# Substitutions in a minibinder against an EfeO-type cupredoxin-like domain

Target, a bacterial EfeO-type cupredoxin-like domain-containing protein: MLLWGIAVTGIALLGLSSRAQAAEERVVYLAAIEPKGGVTVDKEPYPTAELPQGGGYVKKRPDAASGRWEVSVYQFSPATVVVKQGERVTLEIVGINGAKHSVHVDKYSPDHVLVKRGEIARIQFTADTPGLFKIHCKEHEPSMEGHLVVLPR

Starting binder, 88 residues: MKYKPEVYEYEDDIHIFLYIDEDGIVAAKLSKKDKKLELKLLKKNVNIDAYVVIKGGKIIEKKGLDEELVEEAIEILEEILEELEEEE

Structure prediction before any mutation:
Amino acid sequence: MLLWGIAVTGIALLGLSSRAQAAEERVVYLAAIEPKGGVTVDKEPYPTAELPQGGGYVKKRPDAASGRWEVSVYQFSPATVVVKQGERVTLEIVGINGAKHSVHVDKYSPDHVLVKRGEIARIQFTADTPGLFKIHCKEHEPSMEGHLVVLPR
Amino acid sequence: MKYKPEVYEYEDDIHIFLYIDEDGIVAAKLSKKDKKLELKLLKKNVNIDAYVVIKGGKIIEKKGLDEELVEEAIEILEEILEELEEEE
């Protein structure tokens, strides 16, 4: 443990070294969601552009009778989490849409954590490595991609 | 360059921070394996996703926003990347 010169105030050191400025706690709430909607072709044309292969995007062609087409997109909300180096981070991820999400965070939580609809899962880590790390959902990549930014210091 | 990068090199990736004035940060990740550079501009209430694929010191694929600061950050990151790839 490097105490910046410090100074330490030696007295506090004995009493507080185990509390050692315990990493600042940071709780970040994320939702696993699927914004979705539909409209009829007479109000808005069906989008025909090809989507990336994989998961997370849904386009349903217009219904022959009503002309109604539907779209949805899986995502994390918020999609970007910014924390500071040294913080003890808890990501509380609530499953709103989708039966399940197998979530992992590059570097900090490489094994999947399961988030089920209606439940909260927690990913906890100390953010000791600065960088830009991806938050993945195995079932809904590429649309459901988040980022963890750990700022230096 | 007027922005001095902070560079953190890890086993598989290089992570770079560019501090732009008092309220802008570019956070970037270079995958050594894929030669892919991803970046985010962290500005008050704005996040901008971009990526660049560089091979042989040249951009071969680019996707992202045209914001002036992002383009300038990409130029700085290209120079860093070229220095790292001088032995190709």
């Amino acid at each position: 443990m490097l105490l910046w010169g410090i100074a330490v105030t030696g007295i506090a050191l004995l009493g507080l070294s185990s509390r050692a400025q315990a990493a600042e706690e940071r709780v970040v709430y994320l939702a696993a969601i699927e914004p979705k909607g539909g409209v009829t072709v007479d109000k808005e044309p069906y989008p025909t552009a090809e989507l990336p292969q994989g998961g997370g995007y849904v386009k349903k062609r217009p219904d022959a009778a009503s002309g109604r087409w539907e779209v949805s997109v899986y995502q994390f909300s918020p999609a970007t989490v910014v924390v500071k180096q040294g913080e003890r981070v808890t990501l509380e991820i609530v499953g709103i849409n989708g039966a399940k999400h197998s979530v992992h965070v590059d570097k900090y939580s490489p094994d999947h954590v399961l988030v089920k609809r209606g439940e909260i899962a927690r990913i906890q880590f100390t953010a000791d490595t600065p960088g830009l790390f991806k938050i993945h959902c195995k079932e809904h990549e590429p649309s459901m991609e988040g980022h963890l930014v750990v700022l230096p210091r | 360059m007027k922005y001095k990068p902070e560079v953190y090199e890890y086993e598989d990736d290089i992570h770079i921070f560019l501090y732009i004035d008092e309220d802008g940060i570019v956070a970037a990740k270079l995958s050594k394996k894929d030669k892919k550079l991803e970046l985010k501009l962290l500005k008050k209430n704005v996040n901008i996703d971009a990526y660049v694929v560089i091979k042989g010191g040249k951009i071969i694929e680019k996707k992202g926003l045209d914001e002036e600061l992002v383009e300038e950050a990409i130029e700085i990151l290209e120079e860093i990347l070229e220095e790292l790839e001088e032995e190709e």

The site on the target is a strand surface that includes hydrophobic Val82, Leu132, Phe133, Val149 and Leu151, along with polar Thr80, Lys134, Glu145 and His147. Loop residues Thr129, Pro130 and Pro152 complete it. All structures and outcomes here come from computation, and none was measured in an experiment.

Each mutant is built on the running best and compared with it, beginning with the starting binder. Substitutions are always in the binder.

## Phe17Leu + Leu42Ile

Phe17, on the binder's second strand, lies against target Pro130, Gly131, Leu151 and Pro152, while Leu42, on the fourth, touches Val82 and Val149. Predicted affinity falls. Ile42 keeps the same partners, but Leu17 loses Pro130 and Gly131. A smaller side chain probably covers this patch less well than the ring does, though the two changes are not separated.

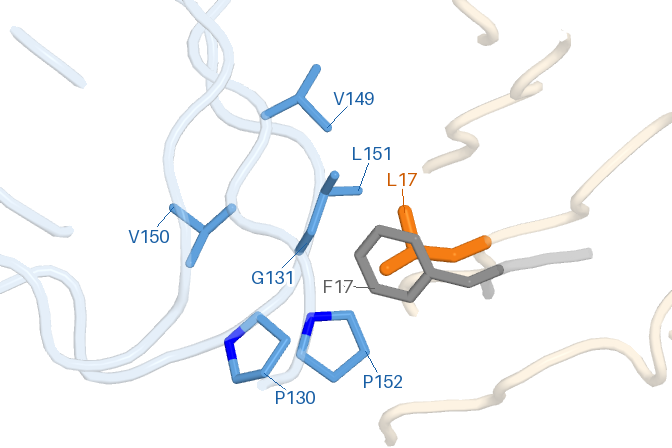
Phe17Leu near target Pro130, Gly131, Leu151 and Pro152, with the old side chain gray, the new one orange and target residues blue. Here and below, any dashes link polar atoms that lie close in one sampled model; the text follows the consensus of the predictions, so the two can differ.

## Tyr10Val + Glu38Asn

Tyr10, in a binder loop, rests on target Thr129 and hydrogen-bonds to the Pro130 backbone. Glu38, on the fourth strand, forms a salt bridge with target Lys134. The pair is predicted to be very harmful, and no reliable complex emerges. Valine has no hydroxyl and asparagine no charge, so two polar anchors are probably lost together.

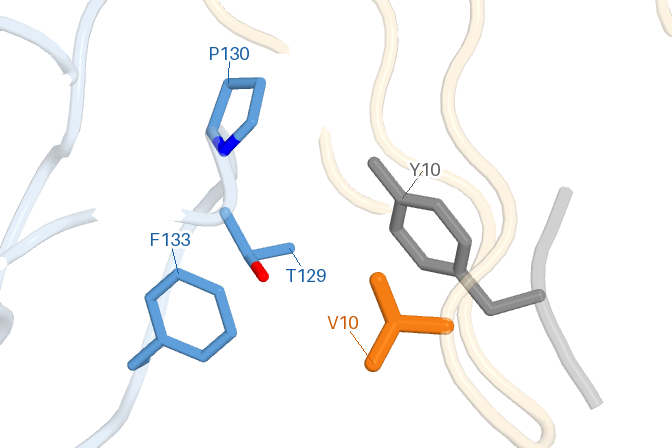
Tyr10Val with target Thr129, Pro130 and Phe133.

## Tyr10Lys + Asn47Ser

Tyr10 holds target Thr129 and Pro130 as before, whereas Asn47, on the fifth strand, has no lasting partner. Predicted affinity drops. Ser47 picks up target Thr80 and Lys10 still touches Thr129, but the Pro130 hydrogen bond is gone, as is binder His15's packing on Leu132. Flexible lysine seems a poor stand-in for a hydroxyl held on a rigid ring.

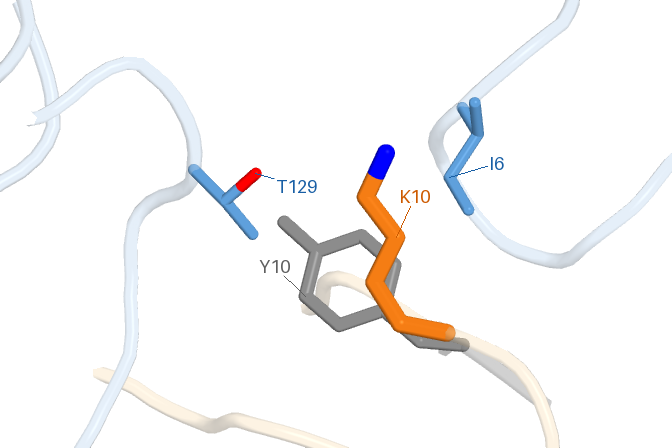
Tyr10Lys with target Ile6 and Thr129, the old binder overlaid on the new pose.

## Pro5Ala + Gly24Thr

Neither Pro5, on the first strand, nor Gly24, on the third, contacts the target consistently. The combination is predicted to be helpful and becomes the running best. The new residues also stay off the target, but the binder shifts: its Tyr51 now touches His147 and hydrogen-bonds to Glu145, while its Glu61 comes near the like-charged Glu145. Proline and glycine are often awkward in strands, so replacing them may steady the sheet.

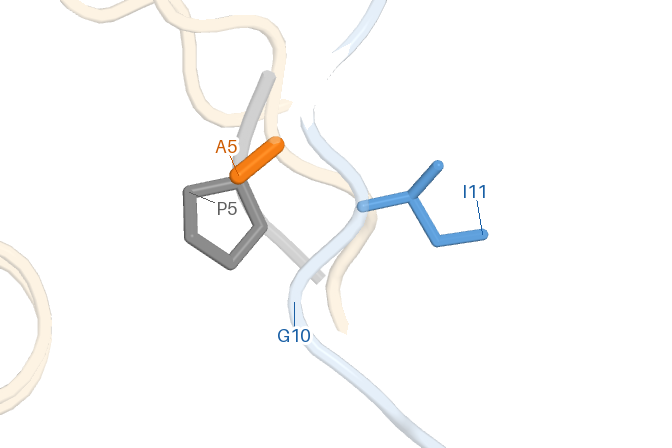
Pro5Ala with target Gly10 and Ile11, the old binder overlaid on the new pose.

## Glu6Asn + Lys29Glu

Glu6, on the first strand, grazes target Pro152, and Lys29, on the third, leans on Leu132. These substitutions are predicted to be harmful. Both positions keep their partners, but in a shifted pose binder Tyr51 loses its bond to Glu145 and binder Glu38 gains one to His147. Reversing the charge at position 29 may unsettle the fit, although the contacts give no clear cause.

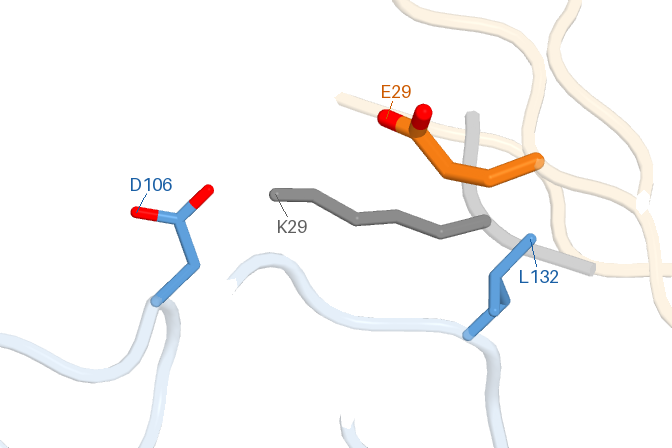
Lys29Glu with target Asp106 and Leu132.

## Ser31Asp + Lys40Gln + Ala73Leu

Lys40, on the fourth strand, hydrogen-bonds to target Thr80 and His147 and rests against both and Leu132. Ser31 on the third strand and Ala73 in the helix have no steady partners. The set is predicted to be harmless, with no real gain, so the running best stands. Gln40 keeps both hydrogen bonds, suggesting that a long polar side chain suffices without a charge. As the pose moves, binder Tyr51 leaves the target, while Asn45 and Asn47 reach Leu151 and Thr80, respectively.

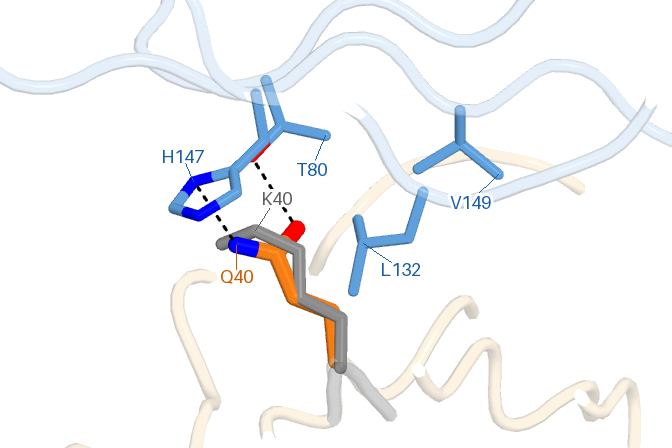
Lys40Gln with target Thr80, Leu132, His147 and Val149.

## Tyr8His + Ala27Leu + Val46Ile

Tyr8, on the first strand, spans target Pro130 and Pro152. Ala27, on the third, brushes Leu132 and Val149, and loop residue Val46 touches Val82. Predicted affinity falls sharply. Leu27 makes fuller contact, but His8 loses Pro152 and Ile46 loses Val82. The binder shifts, parting its Lys29 from Leu132 and breaking Tyr51's hydrogen bond. A smaller ring at position 8 or crowding at 27 could be responsible.

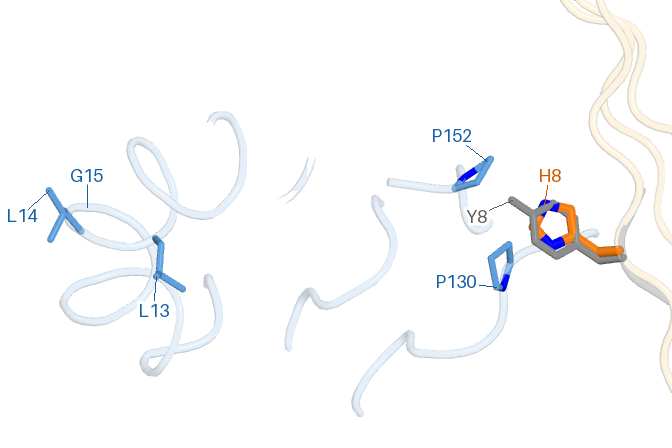
Tyr8His with target residues including Pro130 and Pro152.

## Met1Pro + Lys4Pro + Asn45Asp

All three positions lie in binder loops, and only Lys4 meets the target, glancing off Thr9. Predicted affinity rises, making this mutant the running best. None of the new residues has a steady partner. In the adjusted pose, binder Glu6 settles on Pro152 and Tyr51 gives up its bond to Glu145. The prolines may stiffen the N-terminus, but the contacts do little to explain the gain.

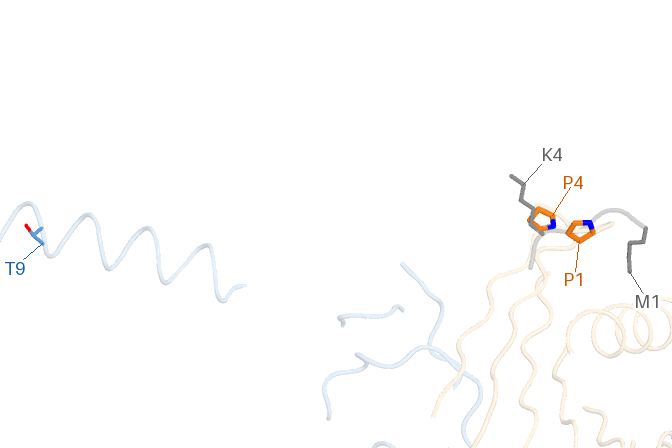
Lys4Pro and Met1Pro with target Thr9.

## His15Asn + Val46Gln

His15, on the second strand, touches target Gly131, Leu132 and Phe133 and hydrogen-bonds to the Leu132 backbone. Val46 by now has no steady contact. The pair is predicted to be helpful and is carried forward as the running best.

Asn15 retains Gly131 and the backbone bond, while Gln46 stays off the target. Elsewhere, binder Lys29 gains a hydrogen bond to the Leu132 backbone, Asp49 gains one to Thr80, and Phe17 reaches Val150. The compact asparagine may let its neighbors sit closer, though Gln46 could also contribute.

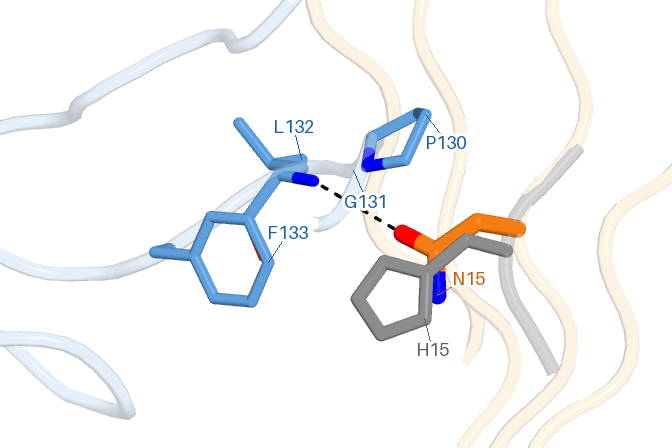
His15Asn with target Pro130, Gly131, Leu132 and Phe133.

## Glu38Leu + Ile80Val

Binder Glu38 pairs with target Lys134, and binder Ile80, in the helix, has no target partner. A large loss of affinity is predicted. Leucine cannot form the salt bridge and finds no other contact. The pose changes, breaking the hydrogen bonds from binder Tyr10 to Pro130 and from Lys40 to Thr80. The charge pair may therefore help align the whole interface.

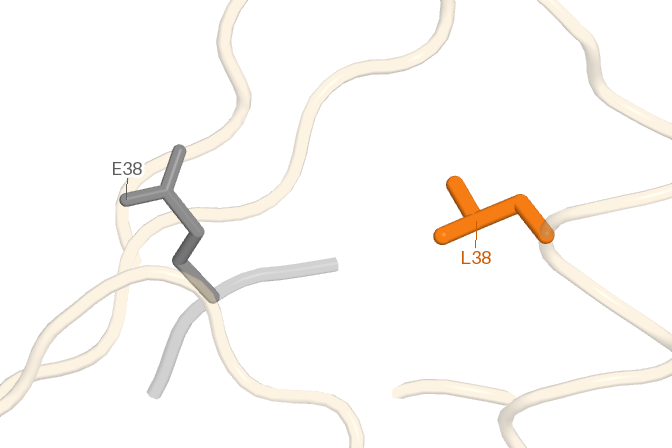
Glu38Leu, with the old binder overlaid on the new pose and no target residue close enough to draw.

## Glu67Leu + Ile74Lys + Ile80Val

These three binder helix residues have no steady contact with the target. Changing them is predicted to be harmful. The pose shifts without any new contacts to explain the result. Replacing hydrophobic isoleucines may disturb how the helix supports the sheet. Ile80Val also appears in the previous mutant, so it may share the blame there.

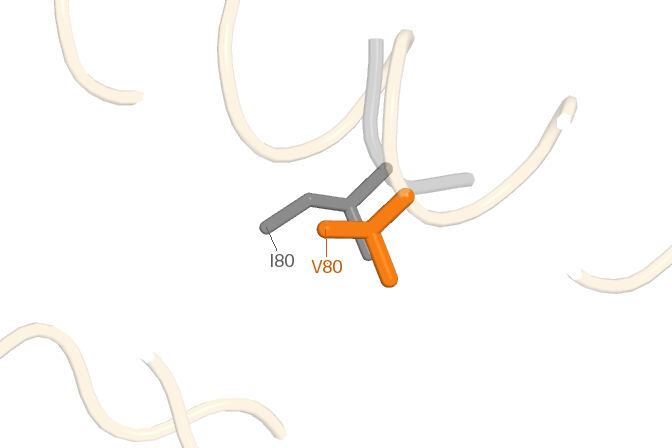
Ile80Val, with the old binder overlaid on the new pose and no target residue near enough to show.

## Glu6Tyr + Tyr8Ile + Tyr10Trp

Binder Glu6 touches target Pro152, Tyr8 covers Pro130 and Pro152, and Tyr10 holds Thr129 and the Pro130 backbone. Predicted affinity falls steeply. Tyr6 keeps Pro152, but Ile8 no longer reaches it. Trp10 touches Lys107 and Thr129 without making the hydrogen bond, so extra bulk apparently does not make up for the original tyrosines.

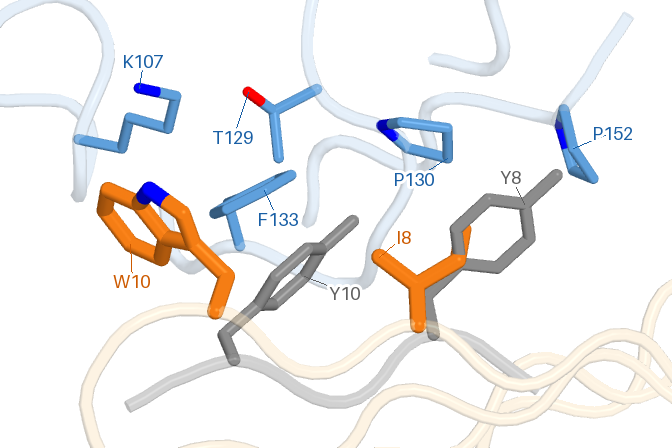
Tyr10Trp and Tyr8Ile with target Lys107, Thr129, Pro130, Phe133 and Pro152.

## Glu6Leu + Tyr10Phe + Ile25Leu

Binder Glu6 rests on Pro152, Tyr10 bonds to the Pro130 backbone, and Ile25, on the third strand, sits against Leu151. The mutant is predicted to be very harmful. Both leucines only skim their partners, and Phe10 touches Lys107 and Thr129 but lacks the bonding hydroxyl. These losses seem to outweigh a new salt bridge between binder Lys63 and target Glu145.

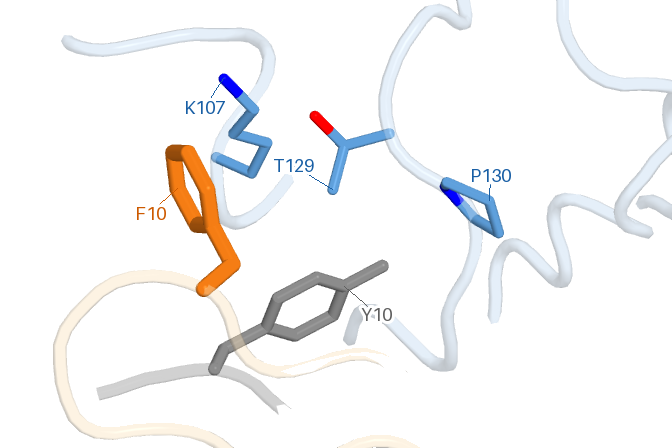
Tyr10Phe with target Lys107, Thr129 and Pro130.

## Tyr10Val + Phe17Asn + Glu38Ala

Tyr10 supplies the bond to target Pro130, Phe17 covers Pro130, Gly131 and Val150 through Pro152, and Glu38 pairs with Lys134. Predicted affinity falls greatly, with no dependable pose. Removing a hydrogen bond, a broad hydrophobic contact and a salt bridge at once probably leaves too little to position the binder.

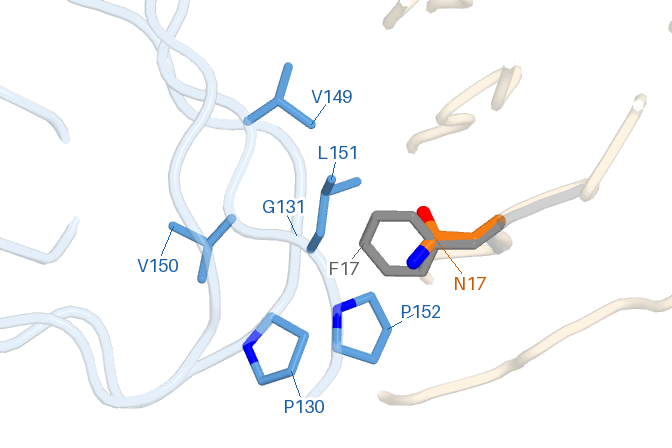
Phe17Asn with target Pro130, Gly131 and Val149 through Pro152, the mutant overlaid on the earlier pose.

## Glu6Asp + Asn15Ser + Ala27Ser

Binder Glu6 touches Pro152, Asn15 touches Gly131 and bonds to the Leu132 backbone, and Ala27 lightly meets Leu132 and Val149. The set is predicted to be very harmful, and the binder's placement becomes uncertain. Asp6 and Ser15 may be too short for their partners, while Ser27 would put a hydroxyl beside hydrophobic residues.

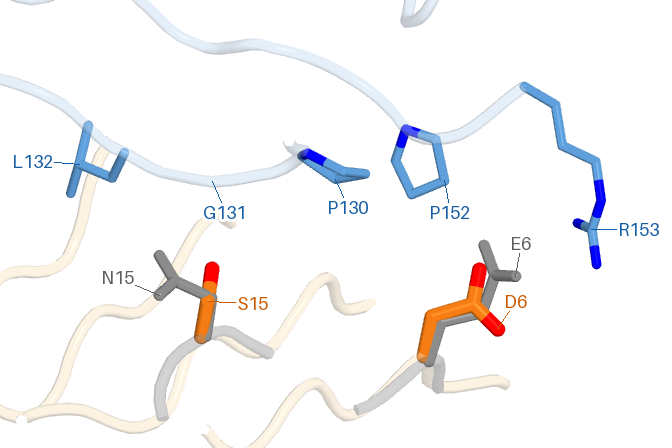
Asn15Ser and Glu6Asp with target residues including Gly131, Leu132 and Pro152, the mutant overlaid on the earlier pose.

## Glu38Asp + Asp49Ser + Tyr51Phe

Glu38 pairs with target Lys134, while on the binder's fifth strand Asp49 bonds to Thr80 and Tyr51 touches His147. Predicted affinity is much lower. Asp38 keeps the charge but only grazes Leu132 and Lys134, suggesting that reach matters too. Ser49 and Phe51 lose their contacts, and binder Tyr10 loses its backbone bond.

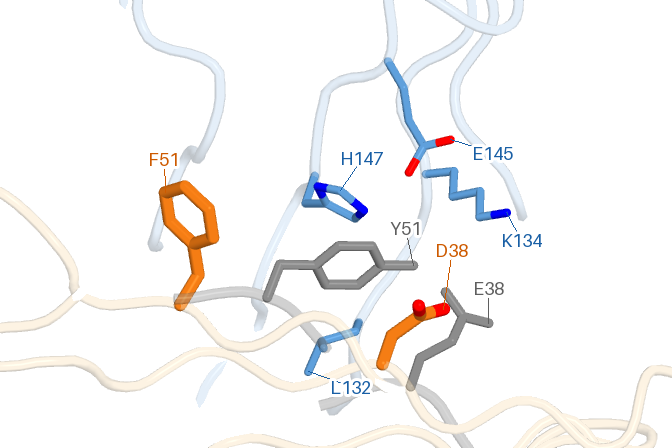
Glu38Asp and Tyr51Phe with target Leu132, Lys134, Glu145 and His147.

## The resulting design

The best design overall carries Met1Pro + Lys4Pro + Pro5Ala + His15Asn + Gly24Thr + Asn45Asp + Val46Gln. It is predicted to bind far better than the starting binder, and its modelled interface is confident.

Final sequence: PKYPAEVYEYEDDINIFLYIDEDTIVAAKLSKKDKKLELKLLKKDQNIDAYVVIKGGKIIEKKGLDEELVEEAIEILEEILEELEEEE

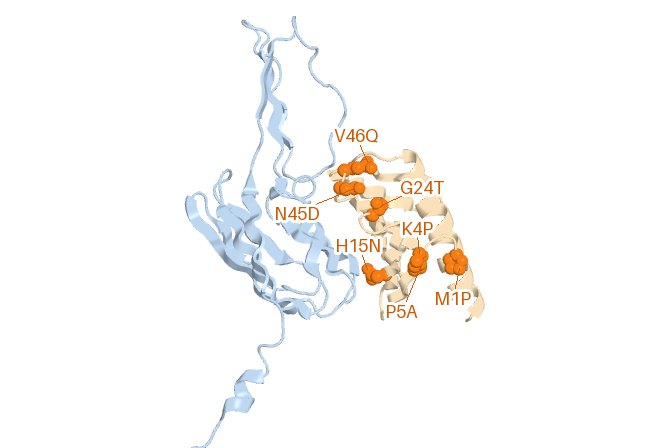
The final complex, with the target pale blue, the binder pale orange and side chains that differ from the start as orange spheres.

## What this target wants from a binder

The predictions favor aromatic rings over the target's prolines: binder Tyr8 across Pro130 and Pro152, and Phe17 on the patch from Pro130 to Leu151, with Ile25 also on Leu151. They favor hydrogen bonds to the target backbone, from Tyr10 to Pro130 and from Asn15 and Lys29 to Leu132.

Position 38 appears to need glutamate's charge and length to reach Lys134. Around target Thr80 and His147, the favored residues are polar: Asp49, Tyr51 and a long side chain at 40, where glutamine seems tolerated. Changes away from the interface may also help, such as replacing proline and glycine in strands.

The predictions argue against replacing Tyr10 or Glu38, shrinking the rings at 8 and 17, making position 27 bulky or polar, and altering the helix isoleucines. Every mutant combines substitutions, so each of these position-level preferences is an inference.